# Shaping a nanobody against the head-to-tail stopper

The starting design is a nanobody modelled against the head-to-tail stopper protein, contacting it through all three CDR loops and part of its framework. All structures and binding outcomes here come from computation, and none has been measured.

Target sequence: MERIDEDTVTFVKIGKGGRSDRGIPQAVEESSEDVEWCSFQPLGVHYHVTDVSLPDATDRCLAPPVPAAIECKAGDKLTFHGVSHLVLGVRDHWDKGKLQHLTVITKRWEQ

Starting nanobody: DVQLVESGGGLVQPGGSLRLSCAASESSFSLYHMAWYRQGPGEQRELVAVINSRGKTRYADSVKGRFTISRDNAKNMVYLLMSNLRPEDTAVYYCNRLYGEPWGQGTQVTVSS

This is the structural model for those sequences.
């Protein structure tokens, strides 16, 4: 990985459809997409998460309403500056009937 | 509480220039990515330009090469220099932290011959 932009986060979809050679369900990385215009922040910076208590959460990613971000769900992965983050939850932010952005709550991979 | 005051809008002819200013009251201003958005008549608010906490910039394709975002962290100011303005740039322009709330009043830019 060459230079990583401050505003670009890789969204990695994690699927349930993988199977081992013996047919046992396995999680797989289905796709990834770089999403520009993100803001990746430690928790506590002007967002209070007391109503959504995820005690392991460390960071959040504010993302534009593009397909990769809209489809993001708990269990997916984000990669930022070479560091992986597990998605714990996603919140929609609406204004005047339009989806404005998403907040993806994460924790660091491998602490 | 965050207060954002946009100014510098006005009526301008096509090909003209304007410089928008944004004053923020946030004590942690230098830590945020700051952005300009715009909302045209009957349209949804769209991101126009962003400047990250270290001064790196990105632009929407529609304004690339014509608009320049800058910041002065010592004064808690963000600027948008708009050059070679076109009628489709007509909008209310808002500044904010990238994906921040709440919104200020905005400043109207009207490009008309």
């Amino acid at each position: 990985m060459e230079r990583i932009d401050e505003d670009t986060v890789t969204f990695v979809k994690i699927g349930k459809g993988g199977r081992s050679d013996r047919g046992i369900p396995q999680a797989v990385e289905e796709s990834s997409e770089d999403v520009e215009w993100c803001s990746f922040q430690p928790l506590g910076v002007h967002y209070h998460v007391t109503d959504v208590s995820l005690p392991d959460a460390t960071d959040r990613c504010l993302a534009p309403p593009v397909p990769a971000a809209i489809e993001c769900k708990a269990g997916d992965k984000l990669t930022f500056h070479g560091v992986s983050h597990l998605v714990l939850g996603v919140r929609d932010h609406w204004d005047k009937g339009k989806l404005q952005h998403l907040t993806v709550i994460t924790k660091r991979w491998e602490q | 509480d965050v207060q954002l005051v946009e100014s510098g809008g006005g009526l301008v002819q096509p090909g003209g220039s304007l410089r928008l200013s944004c004053a923020a009251s946030e004590s942690s201003f230098s830590l945020y990515h700051m952005a300009w958005y715009r909302q045209g008549p009957g349209e949804q608010r769209e991101l126009v330009a962003v400047i990250n906490s270290r001064g790196k910039t990105r632009y929407a394709d529609s304004v690339k090469g014509r608009f320049t975002i800058s910041r002065d962290n010592a004064k808690n100011m963000v600027y948008l220099l708009m050059s070679n303005l076109r009628p489709e740039d007509t909008a209310v322009y808002y500044c904010n932290r990238l994906y921040g709330e709440p919104w200020g009043q905005g400043t109207q830019v009207t490009v008309s011959s």

Numbering runs sequentially along each chain and follows no antibody scheme. The binder's CDR2 faces the target's acidic Asp5, Glu6 and Glu36 and its aromatic Trp37. CDR1 and CDR3 meet target Ser39, and CDR3 extends to target Leu62, Pro64 and His101. Framework residues reach target Asp95 and Lys98. Each candidate is compared with the baseline, the best design so far.

## R54Y

What happens when binder Arg54 in CDR2, which forms a salt bridge with target Glu6, becomes tyrosine?

The ranking is about the same, so the baseline stays. Tyr54 finds no steady partner, while binder His33 gains contact with target Asp7. The salt bridge appears dispensable.

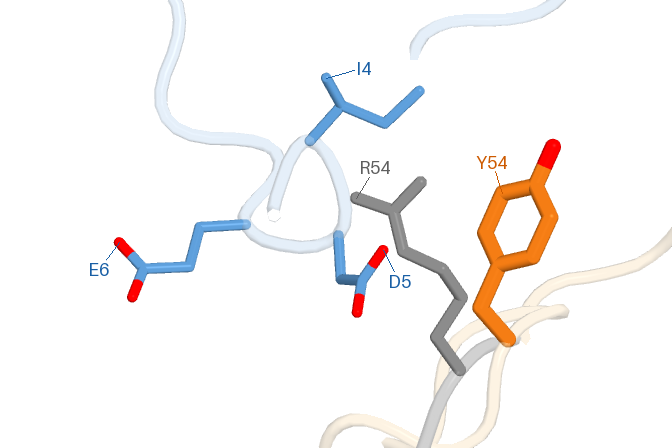
R54Y beside target Ile4, Asp5 and Glu6, with the old side chain gray, the new one orange and target residues blue. These views use one predicted model apiece and draw its polar contacts as dashes; the description keeps to bonds found in a majority of the models.

## Y59P

How does proline fare in place of binder Tyr59, a CDR2 residue that only grazes target Trp37?

Predicted binding is essentially unchanged, and the mutation is set aside. Pro59 has no lasting contact. Binder His33 gains a hydrogen bond to target Asp7, while binder Tyr99 stops packing against target Trp37, shifts that may offset each other.

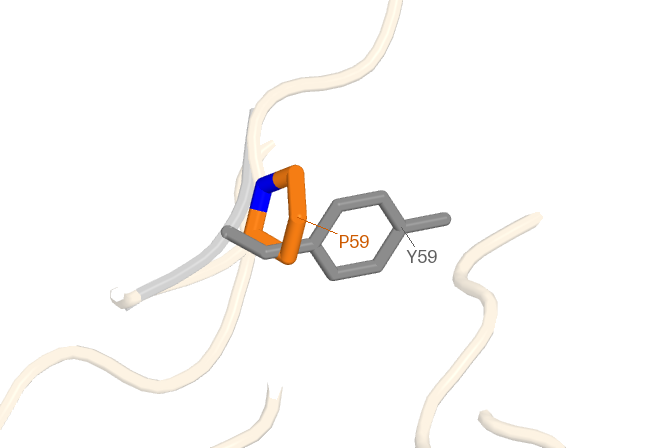
Y59P, with the old binder laid onto the new pose and no target residue near enough to draw.

## H33A, Y99W and G100S

Binder His33 in CDR1 rests on target Ser39. In CDR3, Gly100 has no steady contact, while Tyr99 hydrogen-bonds to the backbone of target Trp37 and packs against Trp37, Cys38, Leu62, Ala63, Pro64 and His101. What follows from alanine at 33, tryptophan at 99 and serine at 100?

The candidate ranks worse and is dropped. No reliable pose emerges. Tryptophan is bulkier and lacks tyrosine's hydroxyl, so it may fit poorly, though the other mutations could also be responsible.

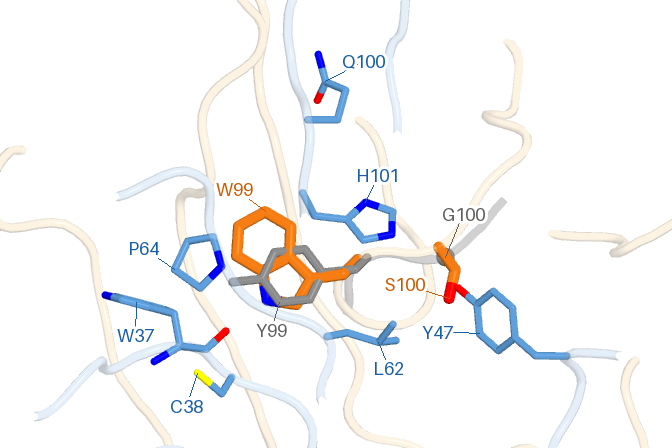
Y99W and G100S laid onto the baseline pose, near target Trp37, Leu62, Pro64 and His101.

## R58Y

Binder Arg58 in CDR2 packs against target Asp5 and Trp37 and forms salt bridges with Asp5 and Glu36. What does tyrosine do here?

It is predicted to diminish binding and is not kept. The binder's placement becomes uncertain. A long, positive side chain probably suits these acidic neighbours better than a neutral ring.

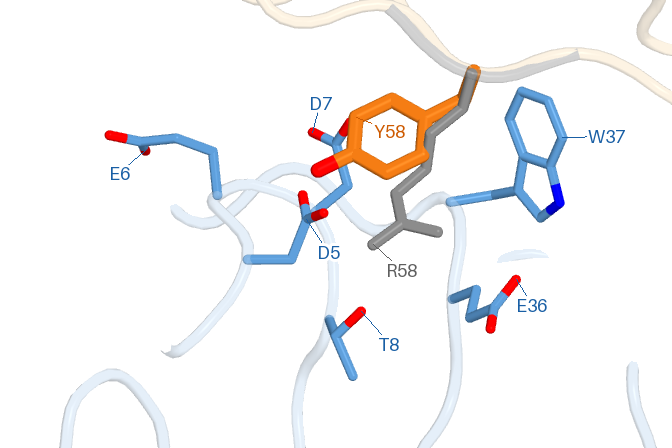
R58Y laid onto the baseline pose, near target Asp5, Glu36 and Trp37.

## H33L

What if binder His33, lying against target Ser39, becomes leucine?

The two designs rank about level, leaving the baseline in place. The pose shifts, and Leu33 packs against target Asp7 instead. Histidine's polar ring seems not to be essential.

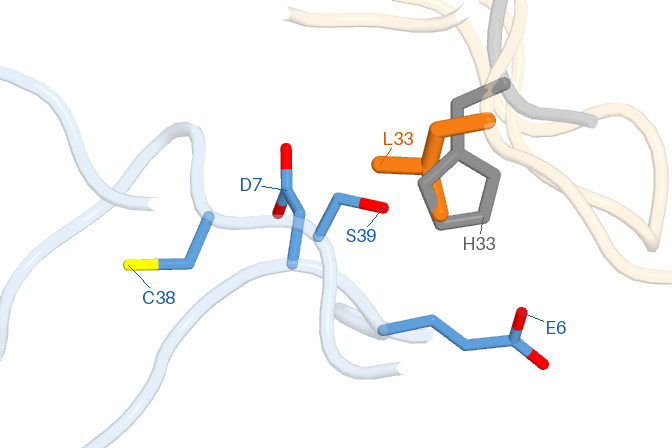
H33L with target Glu6, Asp7, Cys38 and Ser39.

## V50L and K56M

In CDR2, binder Val50 packs against target Trp37, and Lys56 brushes target Arg3 and Asp5. How do leucine at 50 and methionine at 56 compare?

The pair ranks lower and is discarded. It yields no dependable pose. Leucine might crowd the tryptophan, or losing a positive charge near an acidic loop might matter, but the effects cannot be separated.

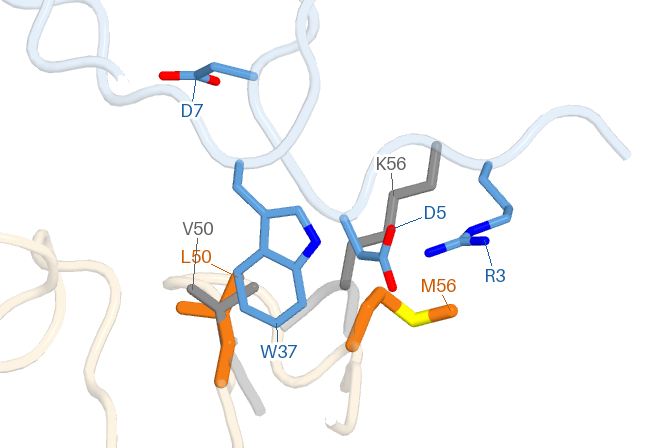
K56M and V50L near target Arg3, Asp5, Asp7 and Trp37.

## R58H and L98W

Binder Arg58 bridges to target Asp5 and Glu36 beside Trp37, and Leu98 in CDR3 rests on target Ser39. What comes of histidine at 58 and tryptophan at 98?

Predicted binding diminishes, so the baseline holds. The complex has no well-defined arrangement. Short, mostly neutral histidine may fail to replace arginine, echoing R58Y, although the added bulk at 98 could contribute.

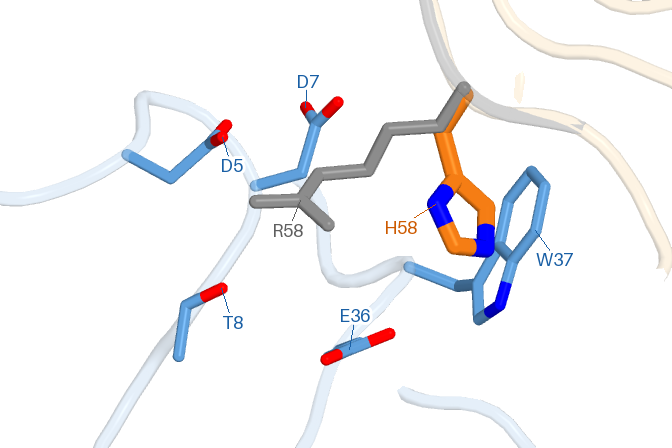
R58H laid onto the baseline pose, near target Asp5, Glu36 and Trp37.

## E26T and Y99I

Binder Glu26 in CDR1 has no steady contact, whereas Tyr99 lies between target Trp37 and His101. What is the effect of threonine at 26 and isoleucine at 99?

This candidate ranks worse and goes no further. Its pose is unresolved. Y99I is the likelier cause, since isoleucine has neither the ring for broad packing nor the hydroxyl for bonding to the target backbone.

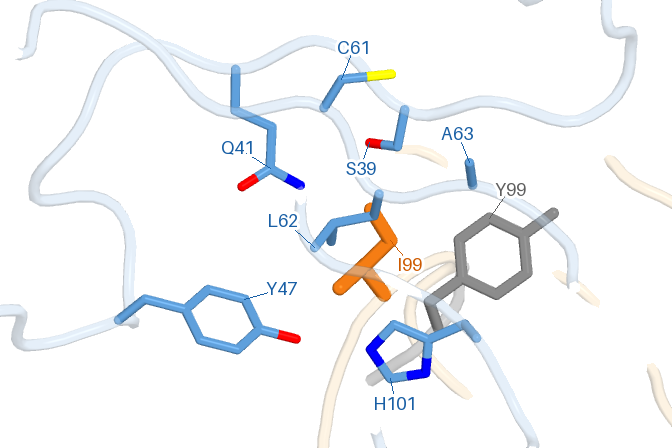
Y99I laid onto the baseline pose, near target Ser39, Leu62, Ala63 and His101.

## N52G and S53R

In CDR2, binder Asn52 packs against target Glu6, and Ser53 has no regular partner. How does the design respond to glycine at 52 and arginine at 53?

The pair is predicted to boost binding greatly and becomes the baseline. The pose shifts: Arg53 forms a salt bridge with target Asp7 and bonds through its backbone to Glu6, while Gly52 only skims Glu6 and Trp37. Binder Leu31 and Tyr32 gain contact with target His46 and Tyr47, respectively. Salt bridges from binder Arg54 to target Glu6 and from binder Arg58 to target Glu36 disappear.

Glycine may give the loop room to present arginine to the acidic patch, but this comparison credits only the pair.

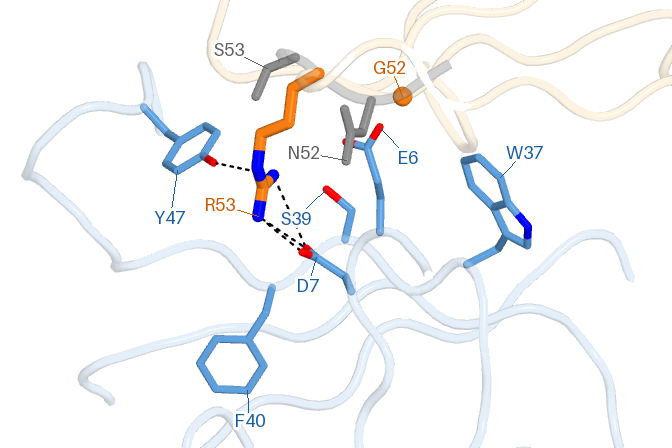
S53R and N52G with target Glu6, Asp7, Trp37 and Ser39.

## H33M, R54Y and T57S

Binder His33 now packs against target Glu6 and Ser39 and bonds to the backbone of Cys38. Binder Arg54 contacts target Glu6, including through a backbone hydrogen bond, and Thr57 grazes target Trp37. What do methionine at 33, tyrosine at 54 and serine at 57 bring?

The candidate ranks higher, and all three mutations carry forward. Met33 packs against target Glu6, Trp37 and Ser39, while Ser57 remains peripheral. Tyr54 lies along target Arg3, Ile4 and Asp5, bonding to Asp5 through its backbone. Binder Arg53 gains a backbone-to-backbone bond with target Asp5, and framework Arg45 bonds to target Gln100, though the contacts of binder Leu31 and Tyr32 are lost.

A closer fit between CDR2 and the target loop may explain the gain, with no single mutation isolated.

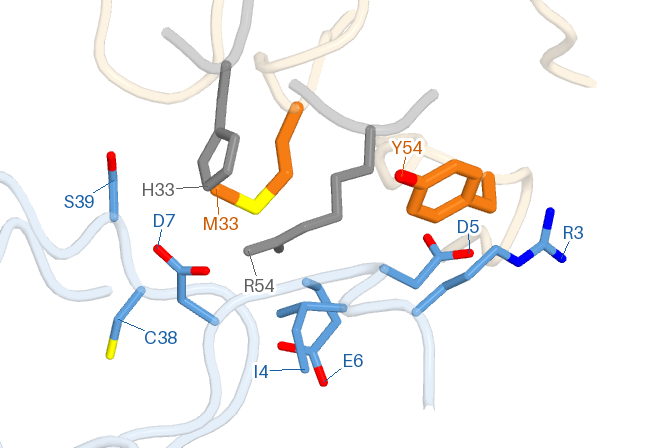
H33M and R54Y with target Arg3 through Asp7, Cys38 and Ser39.

## V50P

Where does the design rank when binder Val50, against target Trp37, becomes proline?

It ranks better, making this the baseline. Pro50 still packs against that tryptophan, while binder Met33 stops touching it. The contacts do not explain the gain; proline's compact ring may sit well on the indole or steady CDR2.

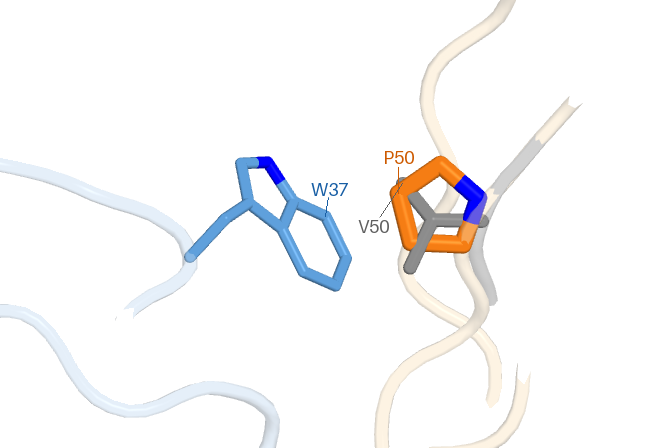
V50P beside target Trp37.

## I51F, Y54R and Y99H

Binder Ile51 grazes target Trp37, Tyr54 lines target Arg3 through Asp5, and Tyr99 bonds to the target's Trp37 backbone amid broad packing. What happens with phenylalanine at 51, arginine at 54 and histidine at 99?

Together they are predicted to diminish binding, and none is retained. Phe51 stays marginal, and Arg54 bonds to the backbone of target Arg3 but loses Ile4. His99 keeps the hydrogen bond yet leaves target Cys38 and Ser39 while gaining Ala63. Its smaller ring may fill the site less well, though the cause is not isolated.

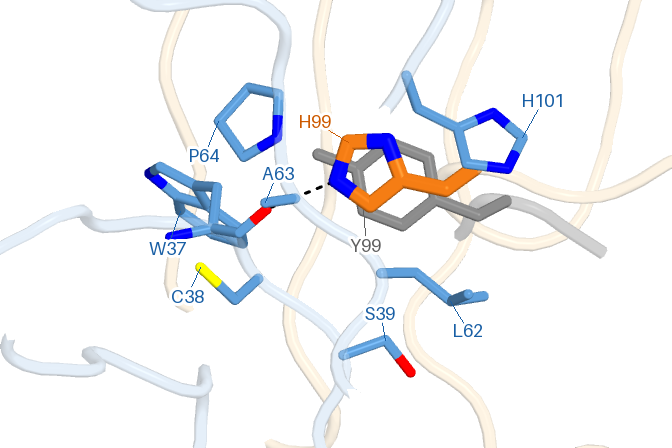
Y99H among target Trp37, Cys38, Ser39, Leu62, Pro64 and His101.

## R53G

Binder Arg53 forms a salt bridge with target Asp7 and hydrogen bonds with Ile4 and Asp5. What does glycine make of this position?

The candidate ranks lower, so arginine stays. Gly53 makes backbone bonds with target Arg3 and Ile4, but the salt bridge is gone, and binder Tyr54 loses its bond to target Asp5. The arginine side chain evidently contributes, probably by pairing charges and keeping the loops aligned.

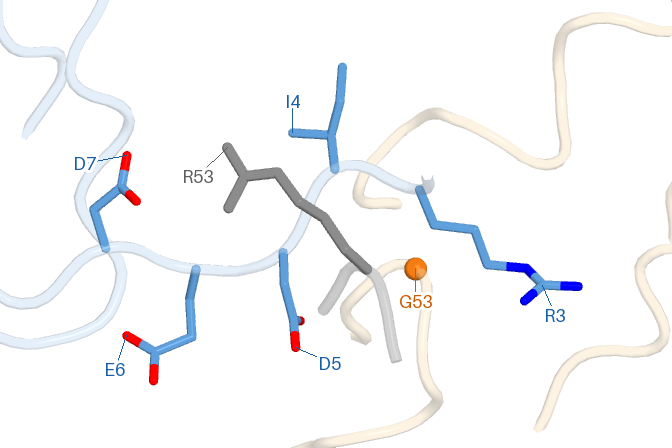
R53G with target Arg3 through Asp7.

## R53Y, S57V and Y99R

Binder Arg53 pairs with target Asp7, Ser57 skims target Trp37, and Tyr99 packs against target Leu62, Pro64 and their neighbours. How do tyrosine at 53, valine at 57 and arginine at 99 fare?

They rank far worse and are dropped. No convincing pose remains. Removing charge from an acidic site while adding it to a partly nonpolar one may be doubly costly.

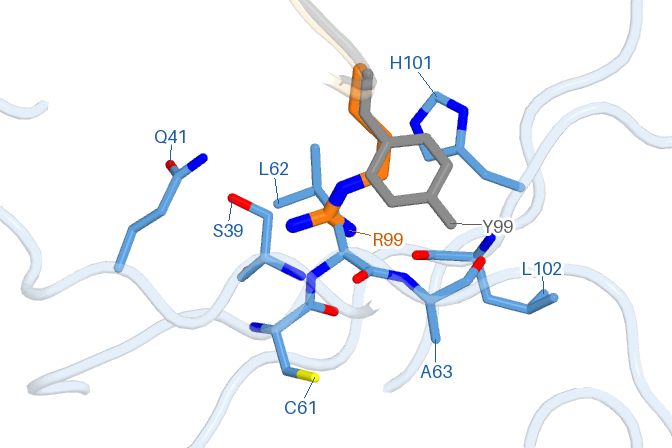
Y99R laid onto the baseline pose, near target Ser39, Leu62, Ala63 and His101.

## P50M, R53K and Y99H

Binder Pro50 rests on target Trp37, Arg53 engages target Ile4, Asp5 and Asp7, and Tyr99 bonds to the target's Trp37 backbone. What results from methionine at 50, lysine at 53 and histidine at 99?

Predicted binding diminishes sharply, and the baseline stands. The binder cannot be placed reliably. Lysine keeps the charge without arginine's hydrogen-bonding geometry, methionine adds length and histidine shrinks the ring; any of these could matter.

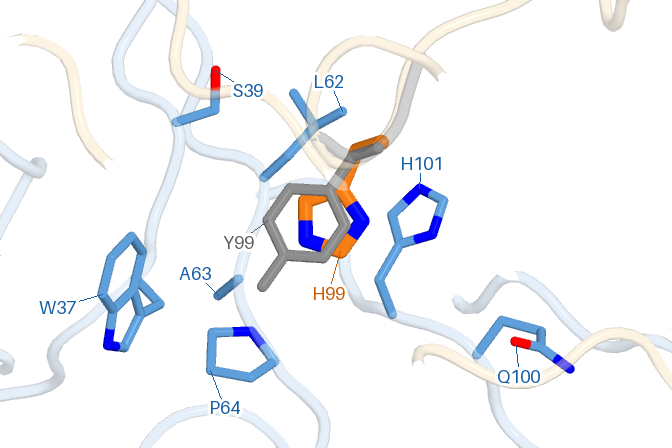
Y99H laid onto the baseline pose, near target Trp37, Leu62, Pro64 and His101.

## Y54K and G55K

Binder Tyr54 packs along target Arg3 through Asp5, and both it and Gly55 bond to Asp5 through their backbones. What if both become lysine?

The candidate ranks far lower and is discarded. Lys54 merely brushes target Glu6, Lys55 has no steady contact, and binder Arg53 loses its bonds to the backbone of target Ile4 and Asp5. The turn may need glycine's flexibility, and extra positive charge apparently cannot make up for its lost fit.

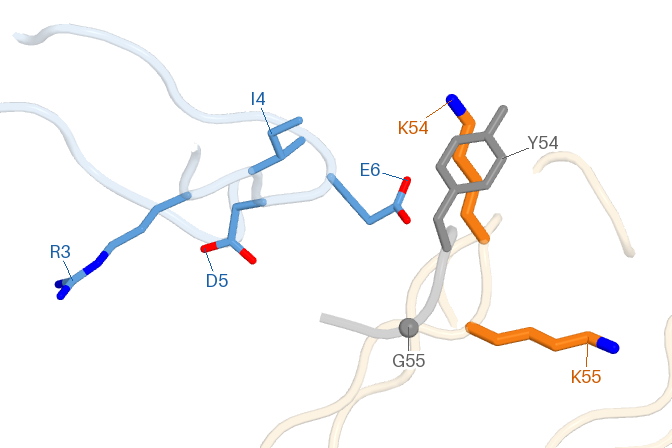
Y54K and G55K near target Arg3, Ile4, Asp5 and Glu6.

## Y54R

How does arginine alone compare with binder Tyr54, which lies along target Arg3, Ile4 and Asp5?

The ranking hardly moves, and tyrosine is kept. Arg54 gives up the packing but retains the backbone bond to target Asp5 and adds a bond to the backbone of Arg3. The backbone may matter more than the side chain here, which points to I51F or Y99H for the earlier drop in their company.

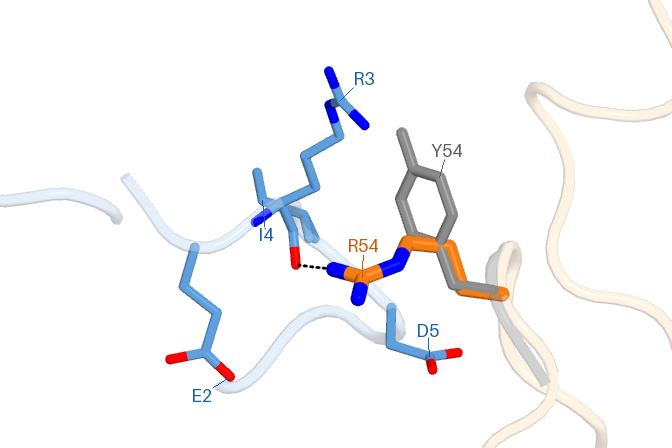
Y54R with target Glu2, Arg3, Ile4 and Asp5.

## The resulting design

The best design carries H33M, V50P, N52G, S53R, R54Y and T57S. It ranks far better than the start, with a confidently predicted interface.

Final nanobody: DVQLVESGGGLVQPGGSLRLSCAASESSFSLYMMAWYRQGPGEQRELVAPIGRYGKSRYADSVKGRFTISRDNAKNMVYLLMSNLRPEDTAVYYCNRLYGEPWGQGTQVTVSS

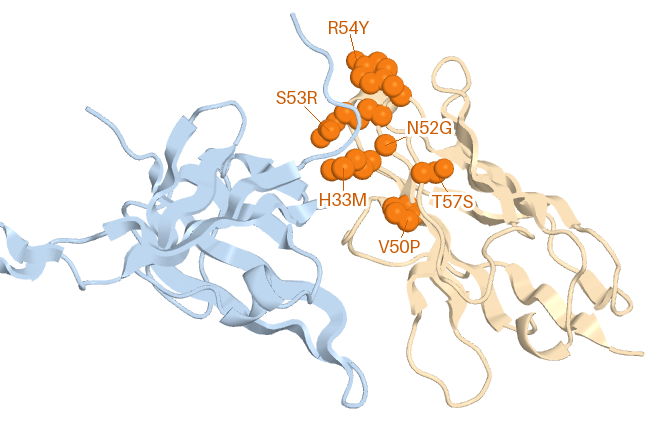
The final complex, with the target pale blue, the binder pale orange and side chains that differ from the start as orange spheres.

## What the target wants

The predictions favor a CDR2 fitted closely to the target loop from Arg3 to Asp7. Binder Arg53, introduced with Gly52, pairs with target Asp7, while the backbone from 53 to 56 bonds to target Asp5. Binder Lys56 forms salt bridges with target Glu6 and Glu36. Position 54 accepts tyrosine or arginine.

Target Trp37 is covered by binder Pro50, Lys56, Arg58 and Leu98. Compact proline is favored over valine at 50, and arginine over tyrosine at 58, at least in the starting pose. Binder Tyr99 supplies a hydroxyl for the target's Trp37 backbone and a ring for Cys38, Ser39, Leu62, Pro64 and His101. Every candidate replacing it ranks lower, although each carries other mutations.

Position 33 seems more tolerant, with methionine packing against target Glu6, Asp7 and Ser39. Framework Gln44 and Arg45 complete the interface at target Lys96, Lys98 and Gln100.

The predictions argue against removing binder Arg53 or Arg58 and against paired lysines at 54 and 55. With less certainty, they also disfavor replacing Tyr99 or placing longer side chains at 50.